The target was an Arm DNA-binding domain-containing protein from Pseudomonadota.

Target sequence: MRLTDIAVKNAKPSEKPTKISDGKGLYLLVHPNGSKYWQAAYRFDGKQKVYSIGTYPAVSLAEARTSLLEMKSLLASGIDPLQQKRL

Starting binder sequence: QKLLELVKKFIELVKKYAEKKGYKNPKADIEPEDGELSIMFYASYKGHLVWFVVYLDLDDENDIKRLIERFEKNPDEVPEMFEEMLEFIKENQ

In silico complex, binder last:
């Protein structure tokens, strides 16, 4: 099930972290403190990794989806998106 | 089914190695997602909530076997996943 702008805005924190997926590895992490993080899980050279895109509302759903596509483009080119971000 | 047993083994392996490295009360939440299974691990370390998400390809039964084998050979990769999240948290406080 893909997220909507309304679902993102209205997502509420709980006592544990909550992951709400948008598909293709993109998810919204709702922290118990109320923070909302856009992240994408991926693999590089067999390693499990998580790429942090940014925080809602500074990063919108549409912007998070665009960032996911950019991340996947780097992966297709053999470049680790997390390593590129640190350079 | 055999996939469920492997998923349980994978979860217990990750929890075991996290605990060995001082991550407290590791838990896992599982969600099915259109041909994939997502697993969110979360734990506590020195008062910080840490988490990590893994996606498994349900159409490839060898996917989870490769993950289990890798973590058995490289157990420090489990705490490394949480360490990346700790650095993220510090940067965004």

All structures and outcomes described here were computed predictions, and none was measured by experiment.

## Mutant 1

The starting binder, the first template, received p.Glu33Gln and p.Asp63Met. Glu33, in strand 1, had formed a salt bridge with target Lys19 and a hydrogen bond with target Ser21; Asp63, in helix 2, had paired with target Arg43. The predicted result was poorer binding, so the template was kept. Gln33 only grazed the target, and Met63 lay against Arg43 without balancing its charge. The lost salt bridges were the likely cost.

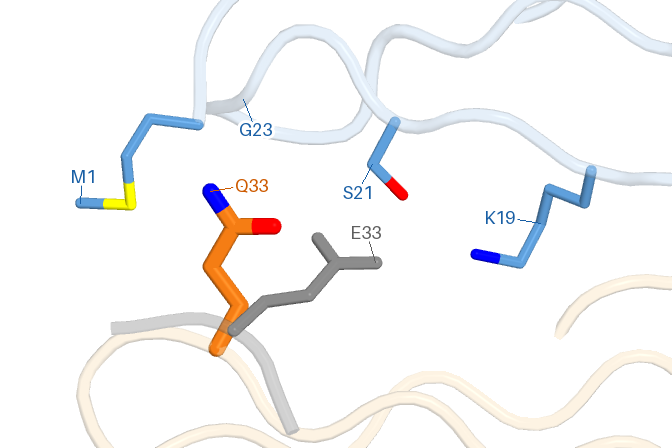
The binder's p.Glu33Gln substitution, with the old side chain in gray, the new in orange, and target residues including Lys19, Ser21 and Gly23 in blue. Throughout, dashed lines are the polar contacts of just the one model drawn; the text follows the consensus of the predictions, so the two can differ.

## Mutant 2

This mutant combined p.Tyr55Glu in strand 3 with p.Met85Ala in helix 3. Tyr55 had touched target Gly25 and Ala41 and hydrogen-bonded to target Ser21 and, through the backbone, Arg43; Met85 had met target Gln39. The mutant was expected to roughly equal the template and was not adopted. Glu55 kept the Ala41 contact and backbone bond, while Ala85 lost touch. New hydrogen bonds, from binder Val53 to target Gln48 and binder Glu84 to target Ser52, may have compensated.

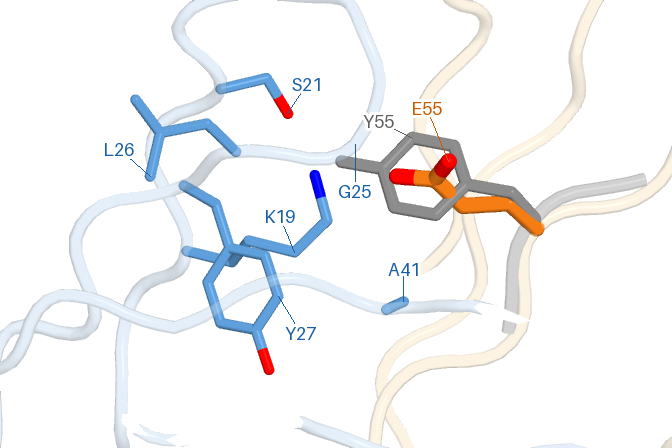
Substitution p.Tyr55Glu near target Ser21, Gly25, Tyr27 and Ala41.

## Mutant 3

Next came p.Glu31Lys and p.Val54Asp. Glu31, in strand 1, had paired with target Lys19, and Val54, in strand 3, had rested against target Gln48. The variant was predicted to bind much like the template, which stayed. Lys31 made no lasting contact, but Asp54 gained a salt bridge with target Arg43 and a hydrogen bond with Gln48. One ion pair may have replaced the other.

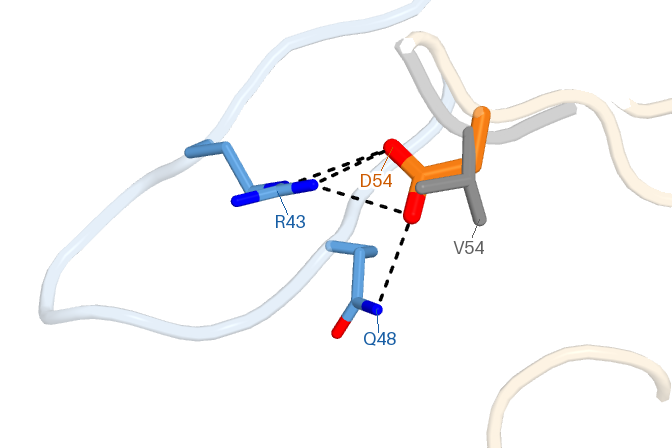
Substitution p.Val54Asp beside target Arg43 and Gln48.

## Mutant 4

The substitutions were p.Leu49Ile and p.Glu84Gln. Leu49, in strand 3, had contacted target Pro17, His31 and Pro32, whereas Glu84, in helix 3, had only brushed the target around Val50. The pair improved predicted affinity, and this mutant became the template. Ile49 kept both proline contacts and made a backbone hydrogen bond to His31; Gln84 stayed peripheral. Binder Val53 gained a backbone bond to target Gln48. Isoleucine favors extended conformations and may have seated the strand better, although neither substitution was tested alone.

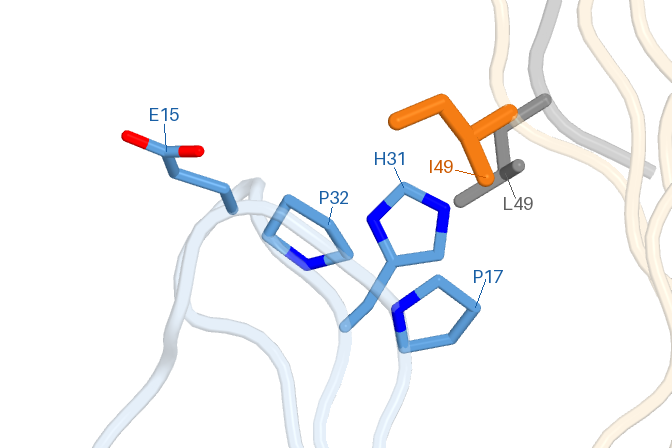
Substitution p.Leu49Ile among target Pro17, His31 and Pro32.

## Mutant 5

Here p.Ile49Leu was joined by p.Leu67Ile. Ile49 had touched target Pro17 and Pro32 and bonded to target His31; Leu67, in helix 2, had leaned on target Arg43. With both in place, predicted binding fell, and the template stood. Ile67 still met Arg43 and Leu49 touched His31, but the backbone bonds from binder positions 49, 53 and 55 disappeared. This suggested a less well seated strand 3.

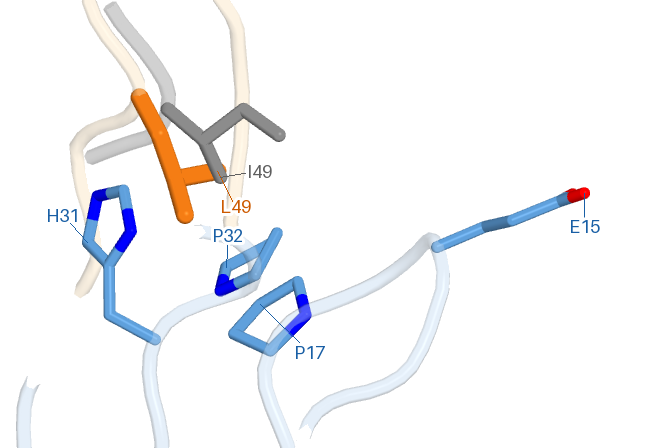
Substitution p.Ile49Leu with target Pro17, His31 and Pro32.

## Mutant 6

This mutant carried p.Glu33Thr and p.Arg70Tyr. Glu33 had engaged target Lys19 and Ser21. Arg70, in helix 2, had hydrogen-bonded to the backbone of target Asp45 and lain along target Gly46 and Lys47. Relative to the template, the modelled interaction was far weaker, and both were dropped. Thr33 lost its partners, and Tyr70 retained only Lys47. Threonine probably lacked the necessary reach and charge, and a rigid ring could not readily mimic arginine's flexible hydrogen-bond donor.

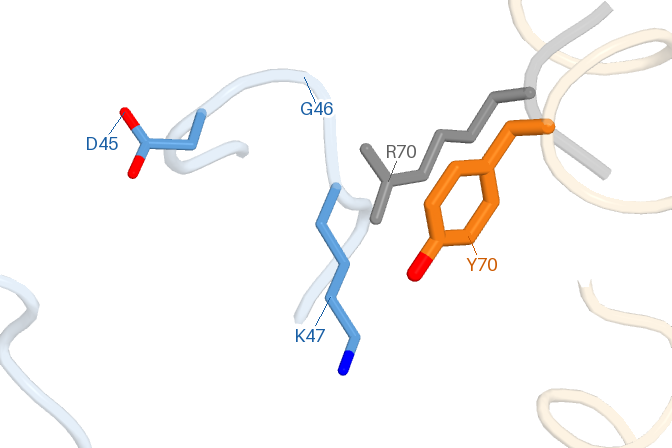
Substitution p.Arg70Tyr beside target Asp45, Gly46 and Lys47.

## Mutant 7

Helix 3 received p.Glu77Pro and p.Gln84Asn. Glu77 had rested against target Lys47, and Gln84 had grazed target Val50. The prediction was much poorer binding, leaving the template unchanged. Neither new residue held a contact, and the backbone bonds of binder Ile49 and Val53 were lost. Proline, lacking an amide hydrogen, may have disturbed the helix while also removing an acid near Lys47.

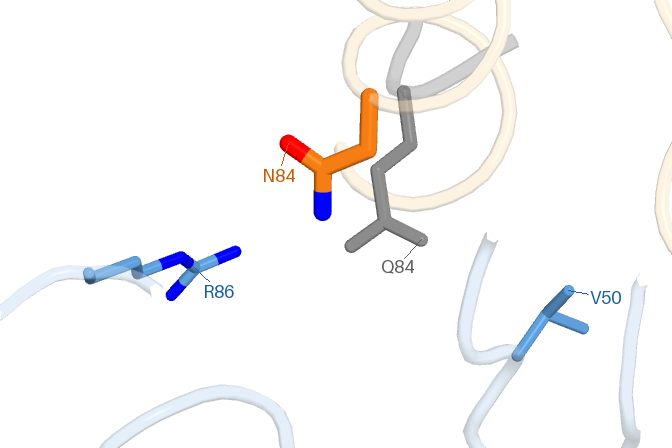
Substitution p.Gln84Asn with target Val50 and Arg86.

## Mutant 8

The next pair was p.Val53Phe and p.Phe88Val. Val53, in strand 3, had touched target Lys19 and Tyr27 and made its backbone bond to target Gln48; Phe88, in helix 3, had covered target Tyr37 and Ser52. The mutant was expected to about match the template and was not retained. Phe53 additionally reached target Leu29 but lost the backbone bond, and Val88 met only Tyr37. Gains and losses apparently balanced.

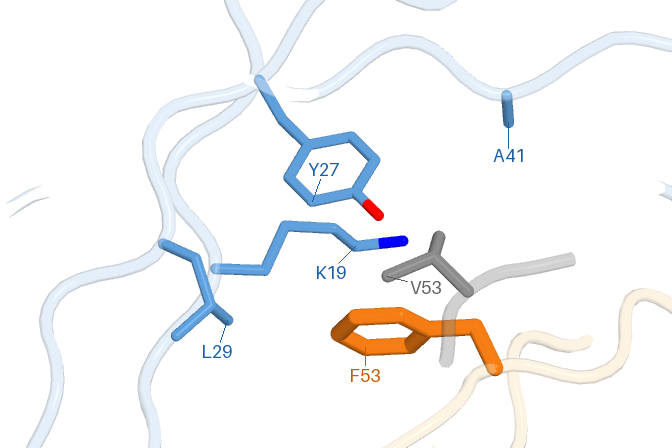
Substitution p.Val53Phe among target Lys19, Tyr27, Leu29 and Ala41.

## Mutant 9

Substitutions p.Leu67Met and p.Gln84Lys replaced a leucine lying against target Arg43 and a glutamine at the fringe of target Val50. This variant was a weaker predicted binder than the template and was set aside. Met67 preserved the Arg43 contact, Lys84 found no partner, and binder Tyr55 lost target Ser21, Gly25 and Tyr27. Added positive charge may have been unwelcome near this basic surface, but the contacts gave no clear cause.

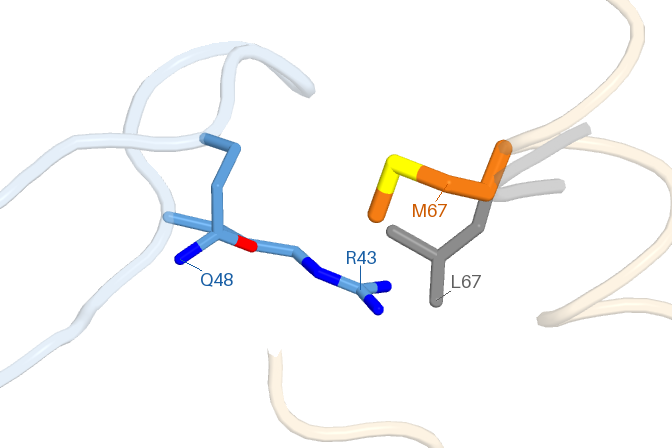
Substitution p.Leu67Met beside target Arg43 and Gln48.

## Mutant 10

Both p.Met81Trp and p.Asn92Ser lay in helix 3. Met81 had spanned target Gln48, Lys49 and Val50, while Asn92 had lightly touched target Tyr37 and Thr55. The pair weakened predicted affinity and was discarded. Ser92 remained marginal, and Trp81 merely brushed Gln48, with binder Phe52 taking over the methionine's partners. The rigid indole probably could not follow this strand as a flexible side chain had.

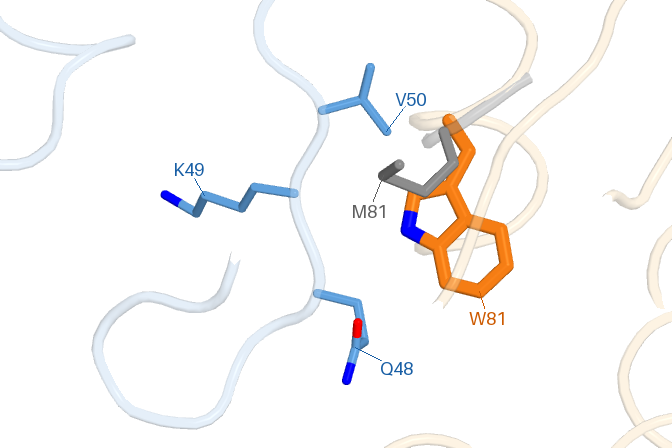
Substitution p.Met81Trp facing target Gln48, Lys49 and Val50.

## Mutant 11

Here p.Glu31Asp shortened an acid paired with target Lys19, and p.Met81Gln replaced the side chain lying across target Gln48 to Val50. With these in place, computed binding fell, so the template remained. Asp31 kept the salt bridge, but Gln81 made no persistent contact, and binder Tyr55 again lost several partners. Position 81 seemed to need nonpolar character as well as flexibility.

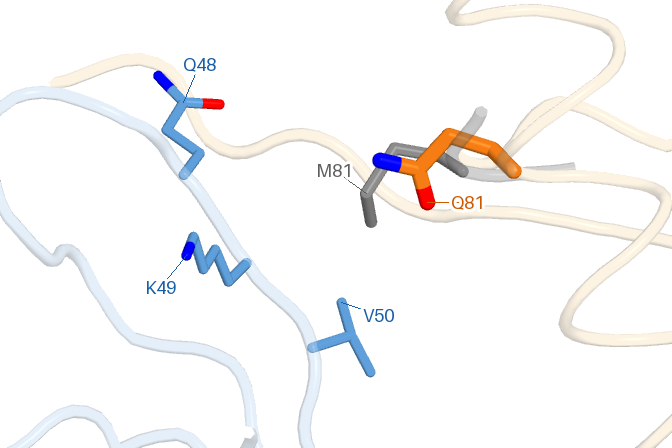
Substitution p.Met81Gln facing target Gln48, Lys49 and Val50.

## Mutant 12

Strand 2 received p.Ser38Arg and p.Tyr42His. Ser38 had hydrogen-bonded to target Lys19, and Tyr42 had lain against target Lys16 and Pro17. The predicted interaction was far weaker than the template's, and the mutant was rejected. The complex could not be modelled reliably, so no new contacts could be assigned. Repulsion between Arg38 and Lys19, or a smaller ring over Pro17, might have contributed.

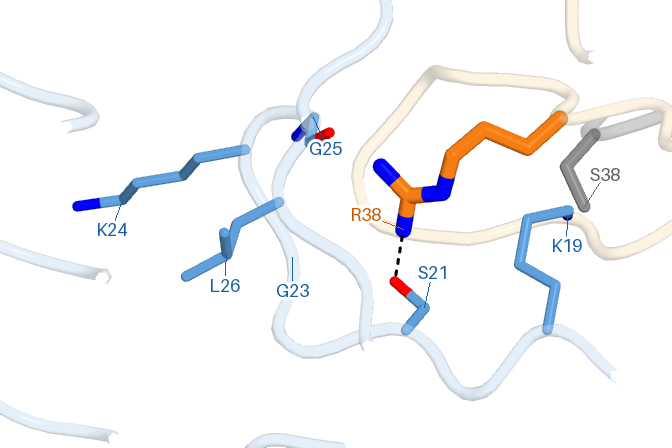
Substitution p.Ser38Arg with target Lys19, Ser21 and Gly23 to Leu26.

## Mutant 13

This mutant combined p.Glu33Arg and p.Asp63His. Glu33 had engaged target Lys19 and Ser21, and Asp63 had paired with target Arg43. The computed outcome was much poorer binding, and the template was kept. Arg33 only skimmed Ser21, while His63 lost contact. As in mutant 1, both salt bridges were gone; placing a positive charge near Lys19 plausibly deepened the loss.

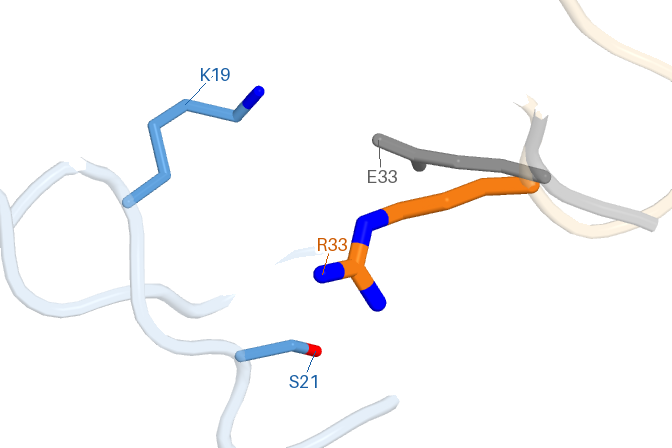
Substitution p.Glu33Arg near target Lys19 and Ser21, with the previous binder superimposed on the new pose.

## Mutant 14

The substitutions were p.Ser38Glu and p.Glu80Asp. Ser38 had hydrogen-bonded to target Lys19, and Glu80, in helix 3, had formed a salt bridge with target Lys47. The variant was expected to fall short of the template and was not adopted. Glu38 engaged Lys19 and target Ser21, but binder Glu33 lost its bridge to Lys19, and Asp80 had no partner. The new acid apparently displaced an existing one, while aspartate seemed too short to reach Lys47.

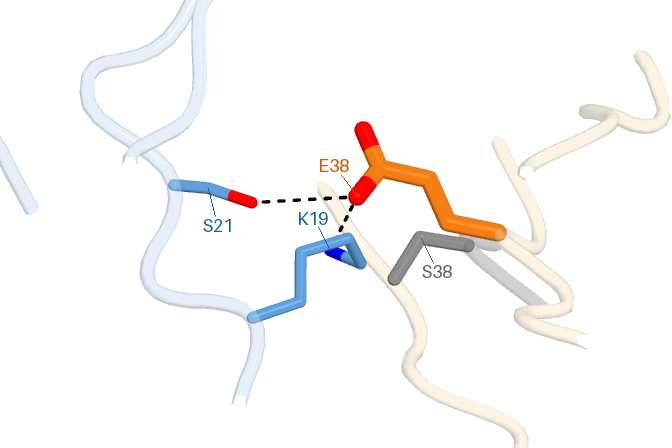
Substitution p.Ser38Glu beside target Lys19 and Ser21.

## Mutant 15

Next came p.Lys65Glu and p.Phe88Leu. Lys65, in helix 2, had made no sustained contact, whereas Phe88 had covered target Tyr37 and Ser52. This variant was a stronger predicted binder and became the template. Leu88 kept both partners and Glu65 stayed clear of the target, so the contacts did not explain the gain. Leucine may have fitted more comfortably, or the more negative charge may have complemented the basic target at a distance.

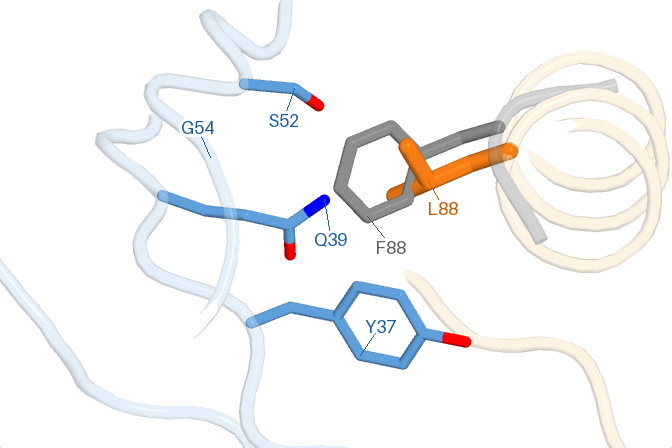
Substitution p.Phe88Leu near target Tyr37, Gln39 and Ser52.

## Mutant 16

Strand 3 received p.Ile49Gly and p.Val54Trp. Ile49 had contacted target Pro17 and Pro32 and bonded to target His31; Val54 had touched target Gln48. The pair greatly weakened predicted affinity and was dropped. Gly49 kept the backbone bond but lost both prolines, suggesting that the bond was not enough without a side chain. Trp54 still met Gln48, though its bulk may have displaced binder Leu67, which lost target Arg43.

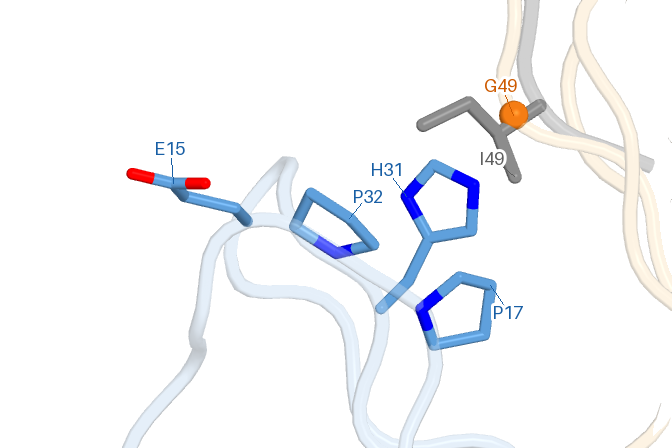
Substitution p.Ile49Gly among target Pro17, His31 and Pro32.

## Mutant 17

Here p.Met40Leu accompanied p.Ile49Leu. Met40, in strand 2, had touched target Pro17, while Ile49 had met target Pro17, Pro32 and His31. With both in place, predicted binding fell, and the template stood. Leu40 extended to target Thr18 and Leu29, but Leu49 again lacked the backbone bond to His31. Together with mutants 4 and 5, this pointed to a preference for isoleucine, although a second substitution was always present.

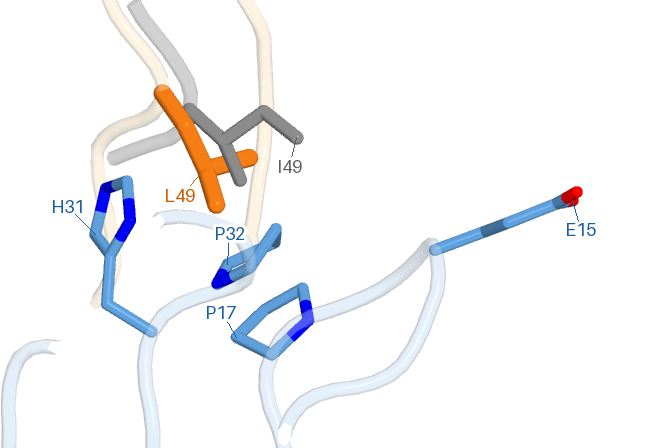
Substitution p.Ile49Leu near target Glu15, Pro17, His31 and Pro32.

## Mutant 18

This mutant carried p.Leu56Met and p.Phe71Asp. Leu56, in strand 3, had grazed target Arg43, and Phe71, in helix 2, had rested on target Gln48. Relative to the template, the modelled interaction was far weaker, and neither was kept. Both new residues lacked stable contacts, and binder Glu77 and Glu80 lost target Lys47. Exchanging a large hydrophobic ring for a small acid may have unsettled the helices that presented those glutamates.

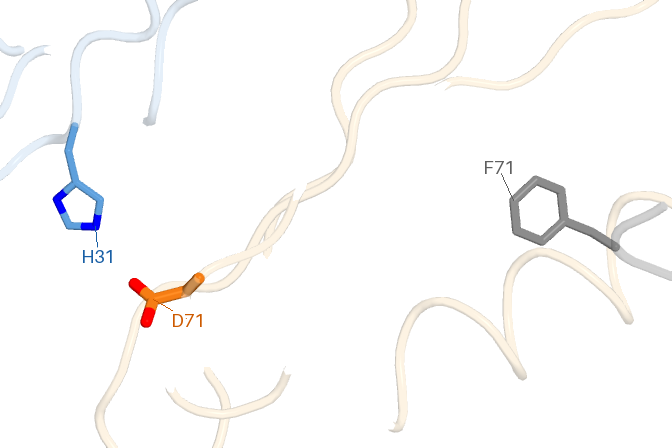
Substitution p.Phe71Asp with target His31, the previous binder being superimposed on the new pose.

## Mutant 19

The substitutions were p.Arg70Tyr and p.Ile89Asp. Arg70 had held the target's Asp45 to Lys47 turn, and Ile89, in helix 3, had touched target His31. The prediction was much poorer binding, so the template remained. Asp89 gained a hydrogen bond to His31, but Tyr70 kept only Lys47, which binder Glu77 and Glu80 no longer contacted. The echo of mutant 6 implicated the loss of arginine, though a charge at position 89 may also have been costly.

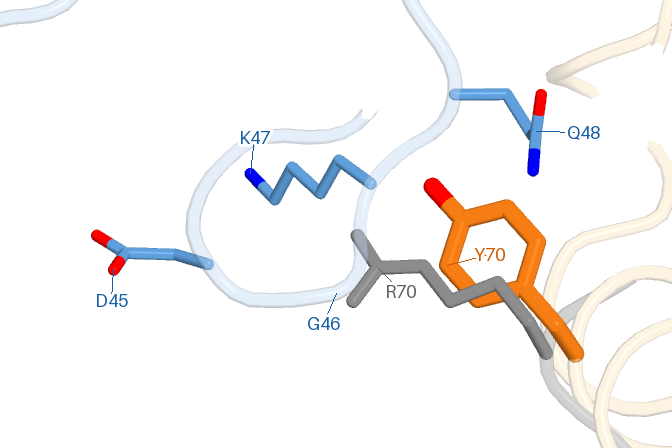
Substitution p.Arg70Tyr beside target Asp45, Gly46, Lys47 and Gln48.

## What the predictions favored

The best design was mutant 15, carrying p.Leu49Ile, p.Lys65Glu, p.Glu84Gln and p.Phe88Leu. It was predicted to bind far better than the starting binder, with a confidently modelled interface.

Final binder sequence: QKLLELVKKFIELVKKYAEKKGYKNPKADIEPEDGELSIMFYASYKGHIVWFVVYLDLDDENDIERLIERFEKNPDEVPEMFEQMLELIKENQ

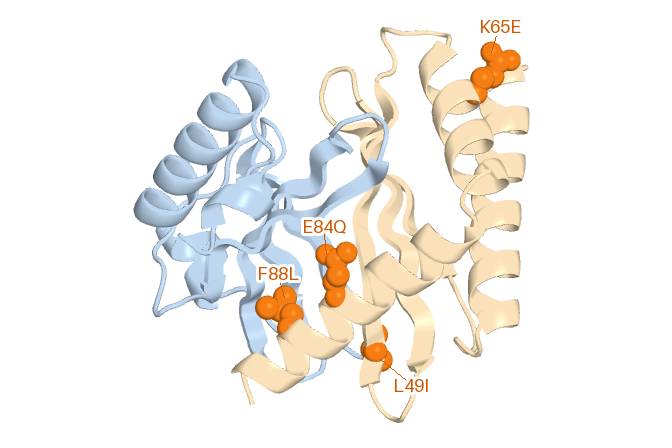
The whole final complex, with the target in pale blue, the binder in pale orange and the side chains that differ from the start as orange spheres.

Because substitutions came in pairs, each positional preference remained an inference. The predictions favored acids facing the target's basic residues: binder Glu33 at Lys19, Asp63 at Arg43 and the long Glu80 at Lys47. Binder Asp29 and Glu31 added bridges to target Lys16 and Lys19, though Glu31 appeared dispensable when another bridge was gained. A small polar residue suited binder position 38, and arginine at 70 suited the target's Asp45 turn.

Between these charges, the models favored a well-seated strand 3, with β-branched Ile49 against the target's prolines and backbone bonds from positions 49, 53 and 55. Binder Trp51, never varied, covered target Leu29, His31, Tyr37 and Gln39, while binder Met40 and Tyr42 met target Pro17. Flexible, nonpolar Met81 suited target Gln48 to Val50, supported by hydrophobic Leu67, Phe71, Leu88 and Ile89 in the binder's helices. Binder positions 53, 55 and 85 appeared more tolerant.

The predictions disfavored positive charge near target Lys19, removal or shortening of the acids at binder positions 33, 63 and 80, and tyrosine at 70. Glycine at 49, tryptophan at 54 or 81, glutamine at 81, proline at 77 and aspartate at 71 or 89 also accompanied weaker predicted binding.